Student: The target is a carrier domain-containing protein, and the binder is a nanobody of 113 residues.
Target sequence: MTATWQDVRAWILRRNPELTEDDVDPETDIFESRIVDSLQFVELVLHIEELRGEMMEFTSVDLSAFRTLKDIEKNFLSV
Starting binder sequence: DVQLVESGGGLVQPGGSLRLSCAASESISGVIFLAWYRQGPGEQRELVAVIEIDGTADYADSVKGRFTISRDNAKNMVYLLMSNLRPEDTAVYYCNRLQGYPWGQGTQVTVSS

This is the structural model for those sequences.
């Protein structure tokens, strides 16, 4: 089963109960907009690894790959 | 690959303090996220604190206000200052970058009355 950007949004909303779906636009930069803090961002990356079923290898973190929910889906969740 | 070696653990009474150190084998000045994790007996490893390249730090709720993560890029060190320790903080503590490096041996912290 392939996760989608909506699954990532749901994950974010569960951890930020003050937010609604309208607050988390799939094309909004989730880190620079401060929708997630640094700890939540690291937790999110680890969650994506779990969803993929395999460890992602980084020589360094490229934050541009995680800018938006759509970028996350395109880069890490689509087959 | 970068190796991170943890030290500074020990036995401490509740309410006590410890400072954990993590020595990196290469420069950490370009590493965007550094973190401390811990793993209690029979538990999964959990994220405790994160520090960004610019020094911004964030913490798990269970340790917020008691733990302070810091980094010294010139010395290639990451630190975790733990204060007001509780028995539930007993765990092996590990440092790593965002992910992907082999885990080190960790450093044992035991909080016991």
């Amino acid at each position: 089963m392939t996760a989608t950007w909506q699954d990532v949004r749901a994950w974010i909303l569960r951890r930020n109960p003050e937010l609604t779906e309208d607050d988390v636009d799939p094309e909004t930069d989730i880190f620079e907009s401060r929708i997630v803090d640094s700890l939540q961002f690291v937790e999110l990356v680890l969650h994506i690894e779990e969803l993929r079923g395999e460890m992602m290898e980084f020589t360094s973190v490229d934050l541009s790959a995680f800018r938006t929910l759509k970028d996350i889906e395109k880069n890490f969740l689509s087959v | 690959d970068v190796q991170l070696v943890e030290s500074g653990g020990g036995l401490v009474q509740p309410g006590g303090s410890l400072r954990l150190s993590c020595a990196a084998s290469e420069s950490i000045s370009g590493v965007i996220f550094l973190a401390w994790y811990r793993q209690g007996p029979g538990e999964q490893r959990e994220l405790v604190a994160v520090i960004e390249i610019d020094g911004t730090a964030d913490y798990a709720d269970s340790v917020k206000g008691r733990f302070t993560i810091s980094r010294d890029n010139a010395k290639n060190m990451v630190y975790l200052l733990m204060s007001n320790l509780r028995p539930e903080d007993t765990a092996v503590y590990y440092c790593n970058r965002l992910q992907g490096y082999p885990w080190g041996q960790g450093t044992q912290v035991t909080v016991s009355s």
How does this starting design sit?

Tutor: Residue numbers simply count along each chain, not by an antibody scheme. The binder covers a largely greasy patch of the target, with a few charged residues around it. In CDR1, the binder's F33 packs against the target's F31, S38, F41, V42 and L63. From the framework and CDR2, L47 and V50 cover L39 and V42, E52 hydrogen-bonds to S38, and D58 also bonds to S38 but lies close to D37, another acid. In CDR3, L98 rests on V42 and V45, and Q99 on L46. Both the structures and the direction of every binding change here come from computation; no measurement has confirmed them.

Student: R97 and Q99 are both in CDR3, and R97 only grazes the target's T59. What does the variant with R97Q and Q99Y do?

Tutor: It is predicted to leave binding about the same, so the starting design remains the running best. Q97 makes only marginal contact, now with F58. Y99 trades L46 for V45, M56, F58 and V61. That is a wider greasy contact, yet the calculation gives it no clear benefit, and the contacts don't say why.

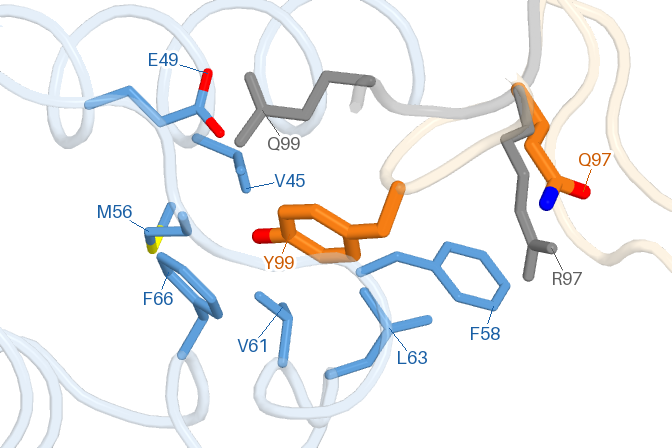
Close-up of R97Q and Q99Y, with old side chains gray, new ones orange, and target residues V45, E49, M56, F58, V61, L63 and F66 blue. The close-ups each come from a single predicted structure, whose polar contacts are dashed; the text goes by what most predictions agree on, which may be fewer bonds.

Student: Next, F33Y in CDR1 together with Q99K in CDR3. F33 has all those greasy neighbors, while Q99 has L46. How does the pair fare?

Tutor: It ranks worse, and the running best stays. The modelled complex is too uncertain to read new contacts from. One inference is that a tyrosine hydroxyl and a lysine charge both fit poorly against greasy neighbors, but the two mutations can't be separated.

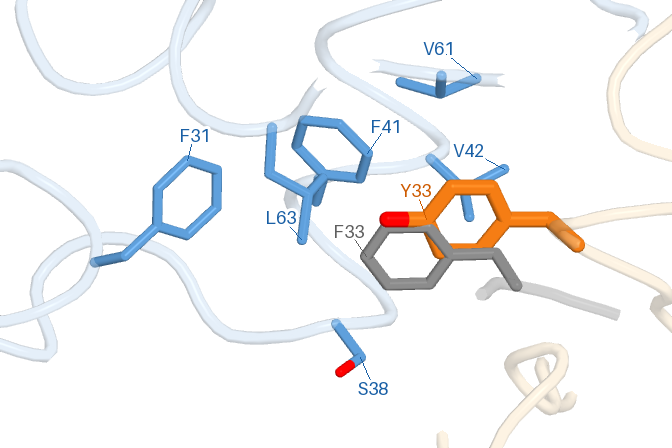
Close-up of F33Y, with target residues F31, S38, F41, V42, V61 and L63.

Student: D58 in CDR2 bonds to S38 through its side chain, reaching both that residue's backbone and its side chain. It also touches L39 and sits near D37. What if it becomes D58E?

Tutor: The calculation sees no real difference, so D58 stays. E58 still packs on D37 and S38 but loses the hydrogen bonds and the L39 contact. The lengthened side chain keeps its negative charge beside D37, so that probable repulsion remains.

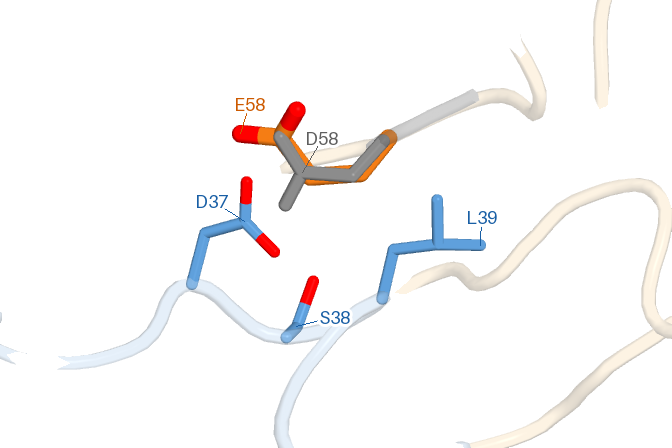
Close-up of D58E, with target residues D37, S38 and L39.

Student: And D58N, which removes that charge, combined with G100S in CDR3? G100 merely brushes M55.

Tutor: This variant is strongly favored by the calculation and becomes the running best, carrying N58 and S100 forward. N58 packs on D37 and keeps a hydrogen bond to S38, while S100 only skims T59. Elsewhere, Y101 gains a hydrogen bond to E49 and packing on M55, whereas F33 loses V42 and E52 loses its bond to S38. Relief of the repulsion at D37 is a plausible reason, but G100S arrives at the same time, so neither mutation can claim the gain.

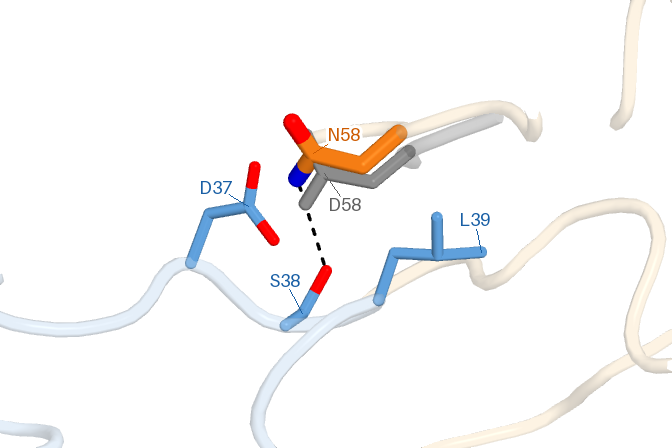
Close-up of D58N, with target residues D37, S38 and L39.

Student: In CDR1, I32 packs on the target's L63. What does I32D do there?

Tutor: It ranks level with the running best, which is unchanged. D32 still packs on L63. An acid beside a leucine would normally look unfavorable, so the contacts don't explain why the prediction barely moves.

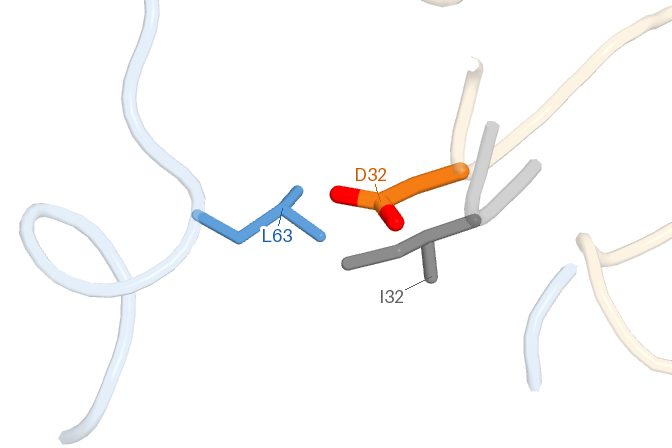
Close-up of I32D, with target residue L63.

Student: Back to CDR3. L98 now packs on V42, V45 and L63, and Q99 touches L46, E49 and F58, with a hydrogen bond to E49. What about L98R with Q99F?

Tutor: Binding is predicted to be impaired, and the running best holds. R98 leaves the greasy pocket and only grazes T59. F99 takes over V42 and V45 and keeps F58, but the bond to E49 goes, as does Y101's own bond to E49. A charged arginine is probably a poor match for V42 and V45, though the calculation judges both mutations together.

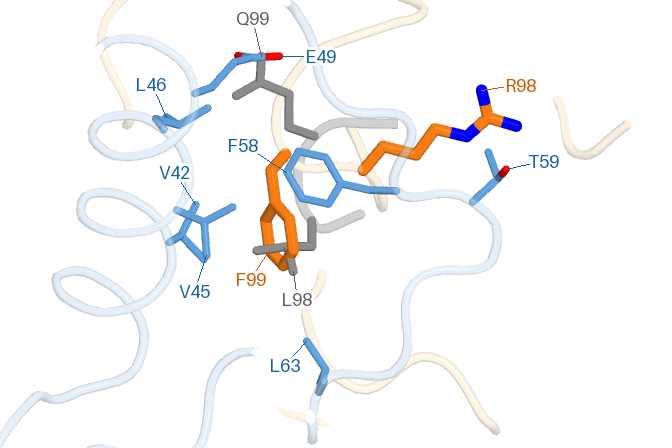
Close-up of L98R and Q99F, with target residues V42, V45, L46, E49, F58, T59 and L63.

Student: What if L98 loses its side chain altogether, as L98G?

Tutor: That is strongly disfavored by the calculation, and L98 stays. No reliable arrangement emerges for the variant. Since this mutation stands alone, the predicted loss belongs to it: glycine has no side chain to fill the space against V42, V45 and L63.

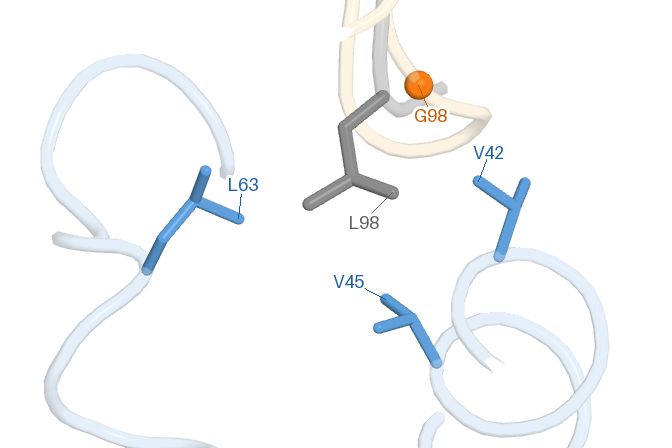
Close-up of L98G, with the variant laid onto the earlier design's pose, and target residues V42, V45 and L63.

Student: Now F33L and Q99V together. F33 currently packs on F31, S38, F41 and L63. Where does the pair land?

Tutor: It ranks better and becomes the running best, so L33 and V99 carry forward. L33 packs on F41 and S60, and its backbone bonds to S60. V99 gives up E49 but packs on L46, M56 and F58, with a backbone-to-backbone bond to F58. Nearby, I32 gains a backbone bond with S60 and packing on V61, and R97 packs on T59. Smaller greasy side chains may let the loops lie closer, but the two mutations share the credit.

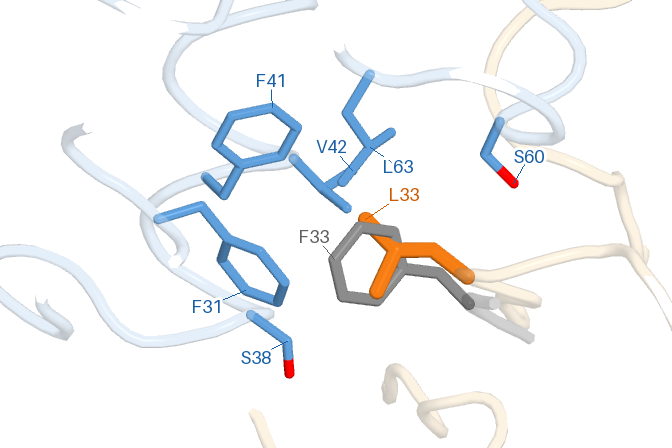
Close-up of F33L, with target residues F31, S38, F41, V42, S60 and L63.

Student: L98 now touches V42, V45, F58 and S60. What does the slightly smaller L98V change?

Tutor: It is predicted to improve binding, and V98 joins the running best. V98 keeps V42, V45 and F58 and gives up S60. Y37, in the framework, gains packing on L46, while I32 loses V61. The likely reason is that valine stays greasy while taking up less room.

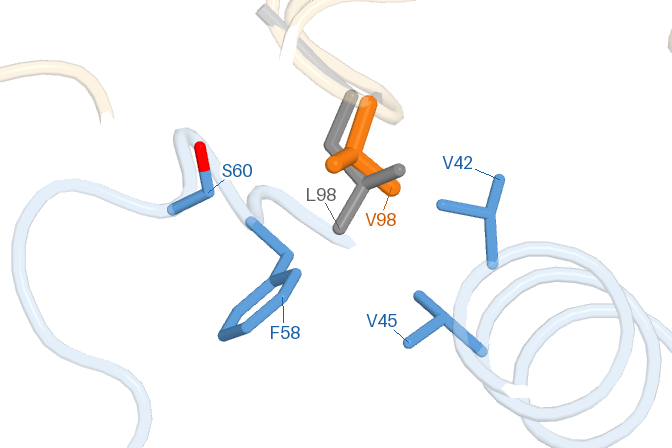
Close-up of L98V, with target residues V42, V45, F58 and S60.

Student: D54 in CDR2 has no steady contact with the target. Does D54S matter?

Tutor: It ranks worse, so D54 stays. S54 touches nothing either. The visible changes are in CDR1, where I32 and L33 lose their backbone bonds to S60, and L33 and V98 pick up L63 instead. How position 54 would cause that is not evident from the contacts.

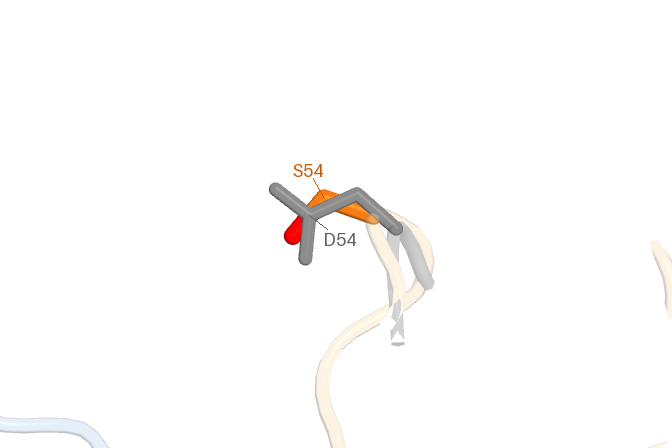
Close-up of D54S, where no target residue is close enough to be drawn.

Student: Y101 in CDR3 bonds to E49, packs on M55, and bonds to E57 through its backbone. What about Y101E?

Tutor: It ranks far worse, and the running best keeps Y101. E101 still packs on M55, but both hydrogen bonds are gone, and so are the CDR1 backbone bonds to S60. An acid probably can't replace a tyrosine's combination of aromatic ring and hydroxyl.

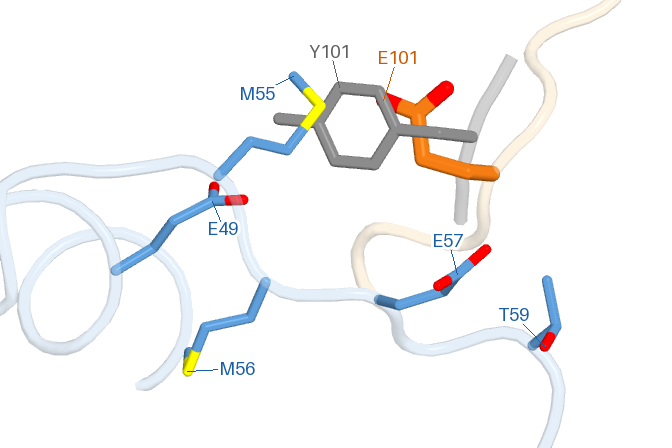
Close-up of Y101E, with target residues E49, M55, M56, E57 and T59.

Student: E52 in CDR2 now forms a salt bridge with the target's R34 and packs on F31 and S38. What does E52T do alongside V98F?

Tutor: The calculation strongly disfavors the pair, and nothing carries forward. The predicted complex is too unsure to give new contacts. Threonine has no charge to pair with R34, and phenylalanine is much bulkier than valine; either could contribute, and this variant can't say which.

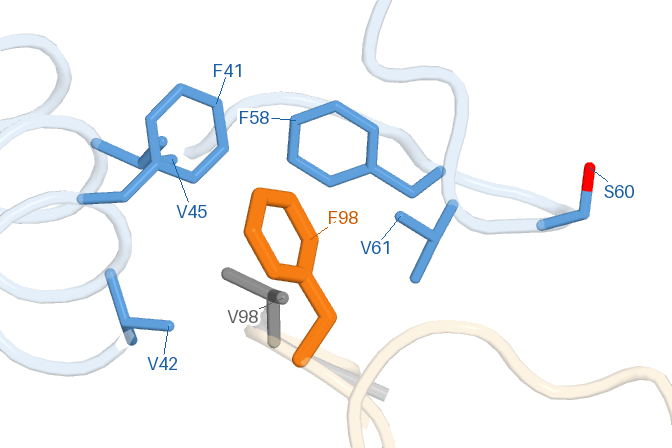
Close-up of V98F, with target residues F41, V42, V45, F58, S60 and V61.

Student: Then E52I with S100V, given that S100 now hydrogen-bonds to E57?

Tutor: Binding is predicted to be much impaired, so E52 and S100 remain. Again, no trustworthy placement comes out. Isoleucine can't form the salt bridge to R34, and valine's side chain can't hydrogen-bond to E57, so both swaps remove polar partners, with their shares unknown.

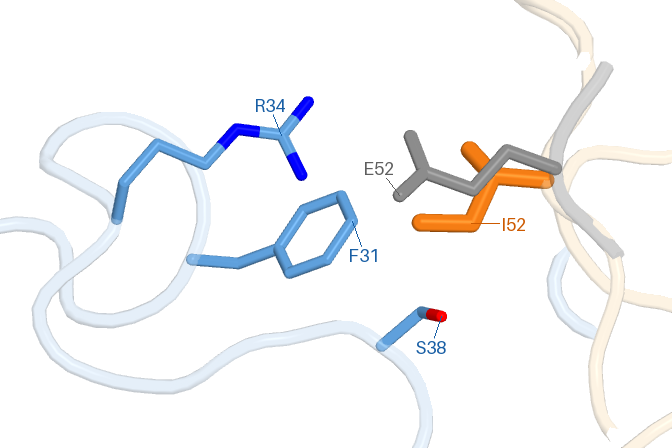
Close-up of E52I, with the variant laid onto the earlier design's pose, and target residues F31, R34 and S38.

Student: I32 packs on S60 and L63 and shares a backbone bond with S60; V99 shares one with F58. What happens with I32H and V99Q?

Tutor: This variant ranks far worse, and the running best is unchanged. H32 keeps only L63. Q99 gains L46 and a hydrogen bond to E49 but loses the backbone bond to F58. L33 also lets go of S60, and Y37 of L46. More polar side chains probably suit this greasy area less well, though the blame can't be divided.

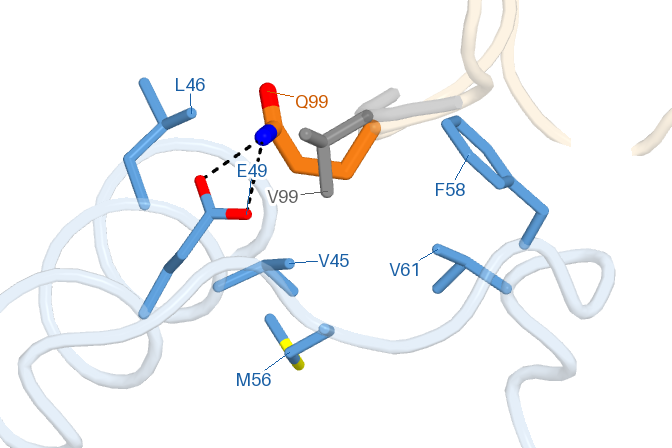
Close-up of V99Q, with target residues V45, L46, E49, M56, F58 and V61.

Student: Y101 has two acids nearby, E49 and E57. Would a positive charge, Y101K, suit them?

Tutor: The prediction says no: it is strongly disfavored, and Y101 stays. K101 makes no steady contact at all, and CDR1 again loses its bonds to S60. Opposite charge alone evidently doesn't stand in for the tyrosine in the model.

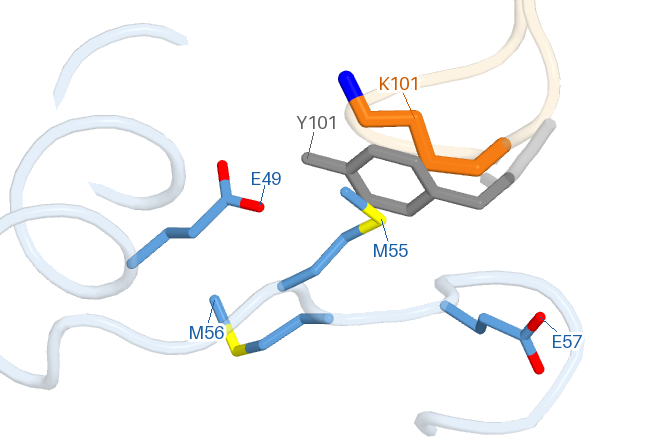
Close-up of Y101K, with target residues E49, M55, M56 and E57.

Student: And S100G with Y101G, two glycines side by side?

Tutor: Binding is predicted to suffer badly, so both residues stay. The whole binder shifts. G100 swaps the bond to E57 for a backbone one with F58, and G101 barely reaches T59. L33, V98 and V99 gain L63, but CDR1 loses S60. Removing two side chains probably costs anchoring, without showing which matters more.

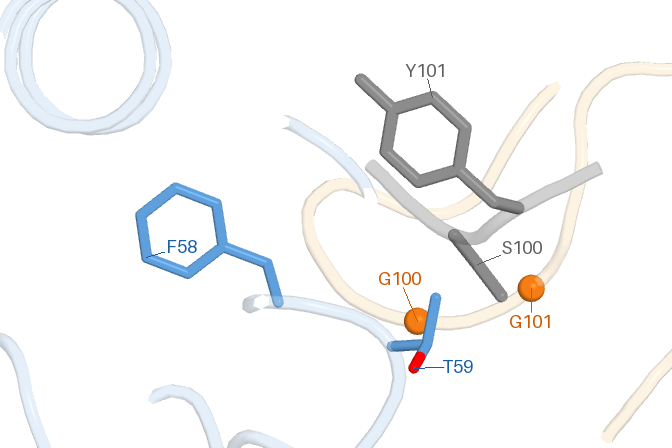
Close-up of S100G and Y101G, with the old binder laid onto the new pose, and target residues F58 and T59.

Student: I53 in CDR2 doesn't touch the target. What about I53N?

Tutor: It is predicted to be neutral, and I53 stays. N53 makes no steady contact either, which fits the flat result.

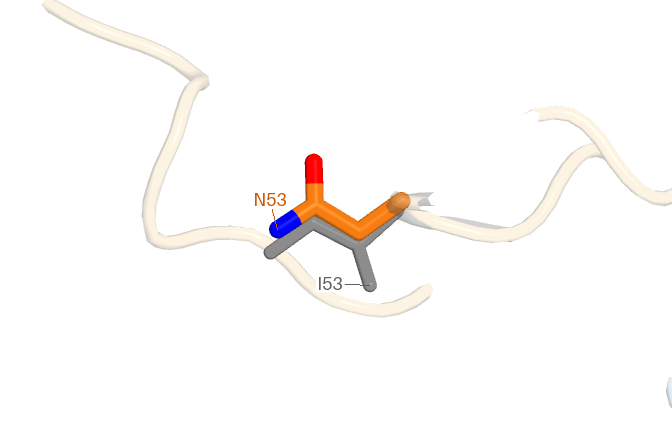
Close-up of I53N, where no target residue is close enough to be drawn.

Student: S29 in CDR1 is also out of contact. And S29A?

Tutor: The calculation finds no meaningful change, and the running best stands. A small side chain replaces another, away from the target.

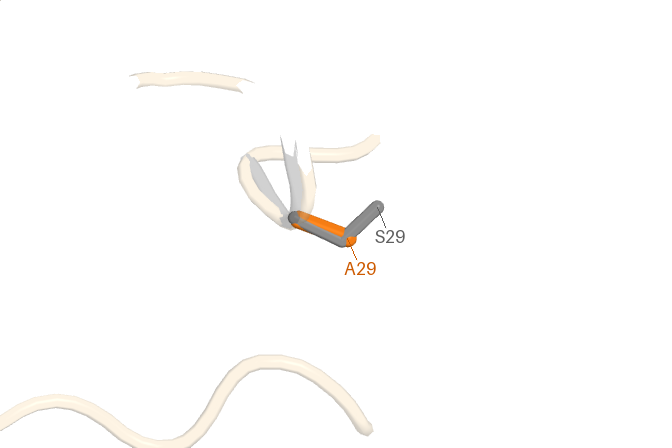
Close-up of S29A, where no target residue is close enough to be drawn.

Student: What about L33V with Y59K? L33 holds F41 and S60, while Y59, in CDR2, only brushes L39.

Tutor: It ranks far worse, and neither mutation is kept. V33 just grazes V42, losing F41 and S60, while K59 brushes L39 as before. E52 gains a bond to S38, but I32 loses its backbone bond and Y37 loses L46. Valine's shorter side chain may reach too little here, though Y59K could also contribute.

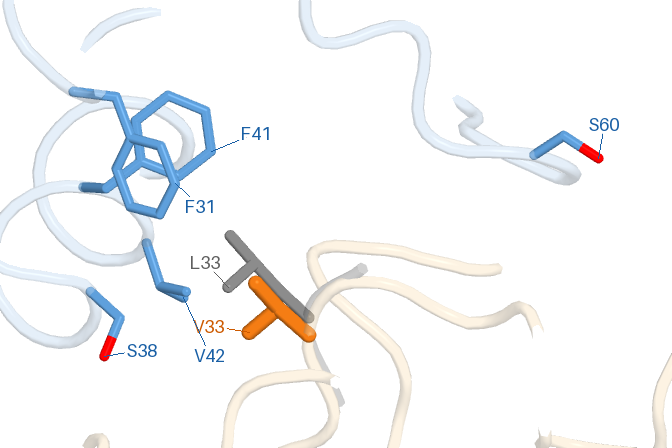
Close-up of L33V, with target residues F31, S38, F41, V42 and S60.

Student: So which design comes out on top?

Tutor: The running best after L98V is the final one. It carries F33L, D58N, L98V, Q99V and G100S, and is predicted to bind far better than the start.
Final binder sequence: DVQLVESGGGLVQPGGSLRLSCAASESISGVILLAWYRQGPGEQRELVAVIEIDGTANYADSVKGRFTISRDNAKNMVYLLMSNLRPEDTAVYYCNRVVSYPWGQGTQVTVSS

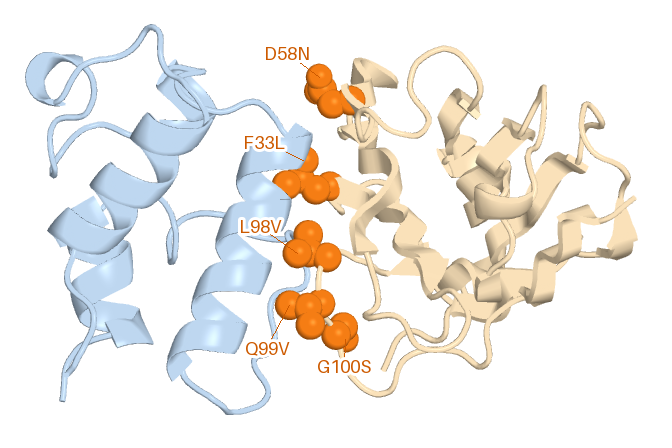
The whole final complex, with the target pale blue, the binder pale orange, and the side chains that differ from the start as orange spheres.

Student: What does this target want from a binder, then?

Tutor: The predictions favor a compact greasy core with polar anchors around it. Position 98 faces V42, V45 and F58 and needs a modest greasy side chain: valine beats leucine, glycine fails, and arginine and phenylalanine do poorly in pairs. Position 101 calls most clearly for tyrosine, since glutamate and lysine each fail alone.

Other lessons are less certain because mutations came together. Leucine at 33 and valine at 99 arrive as a favored pair, and the variants that later replace either one rank far worse. At 58, asparagine beside D37 looks better than an acid, but it comes with serine at 100, which bonds to E57. Glutamate at 52 is worth keeping for R34, as both variants lacking it rank far worse, each with a second mutation. L47 and V50 cover L39 and V42 throughout but are never tested.

What to avoid is charge against the valines, lost side chains at 98 and 101, and an acid beside D37. Residues out of contact aren't automatically free to change either: I53N and S29A look neutral, but D54S is predicted to hurt.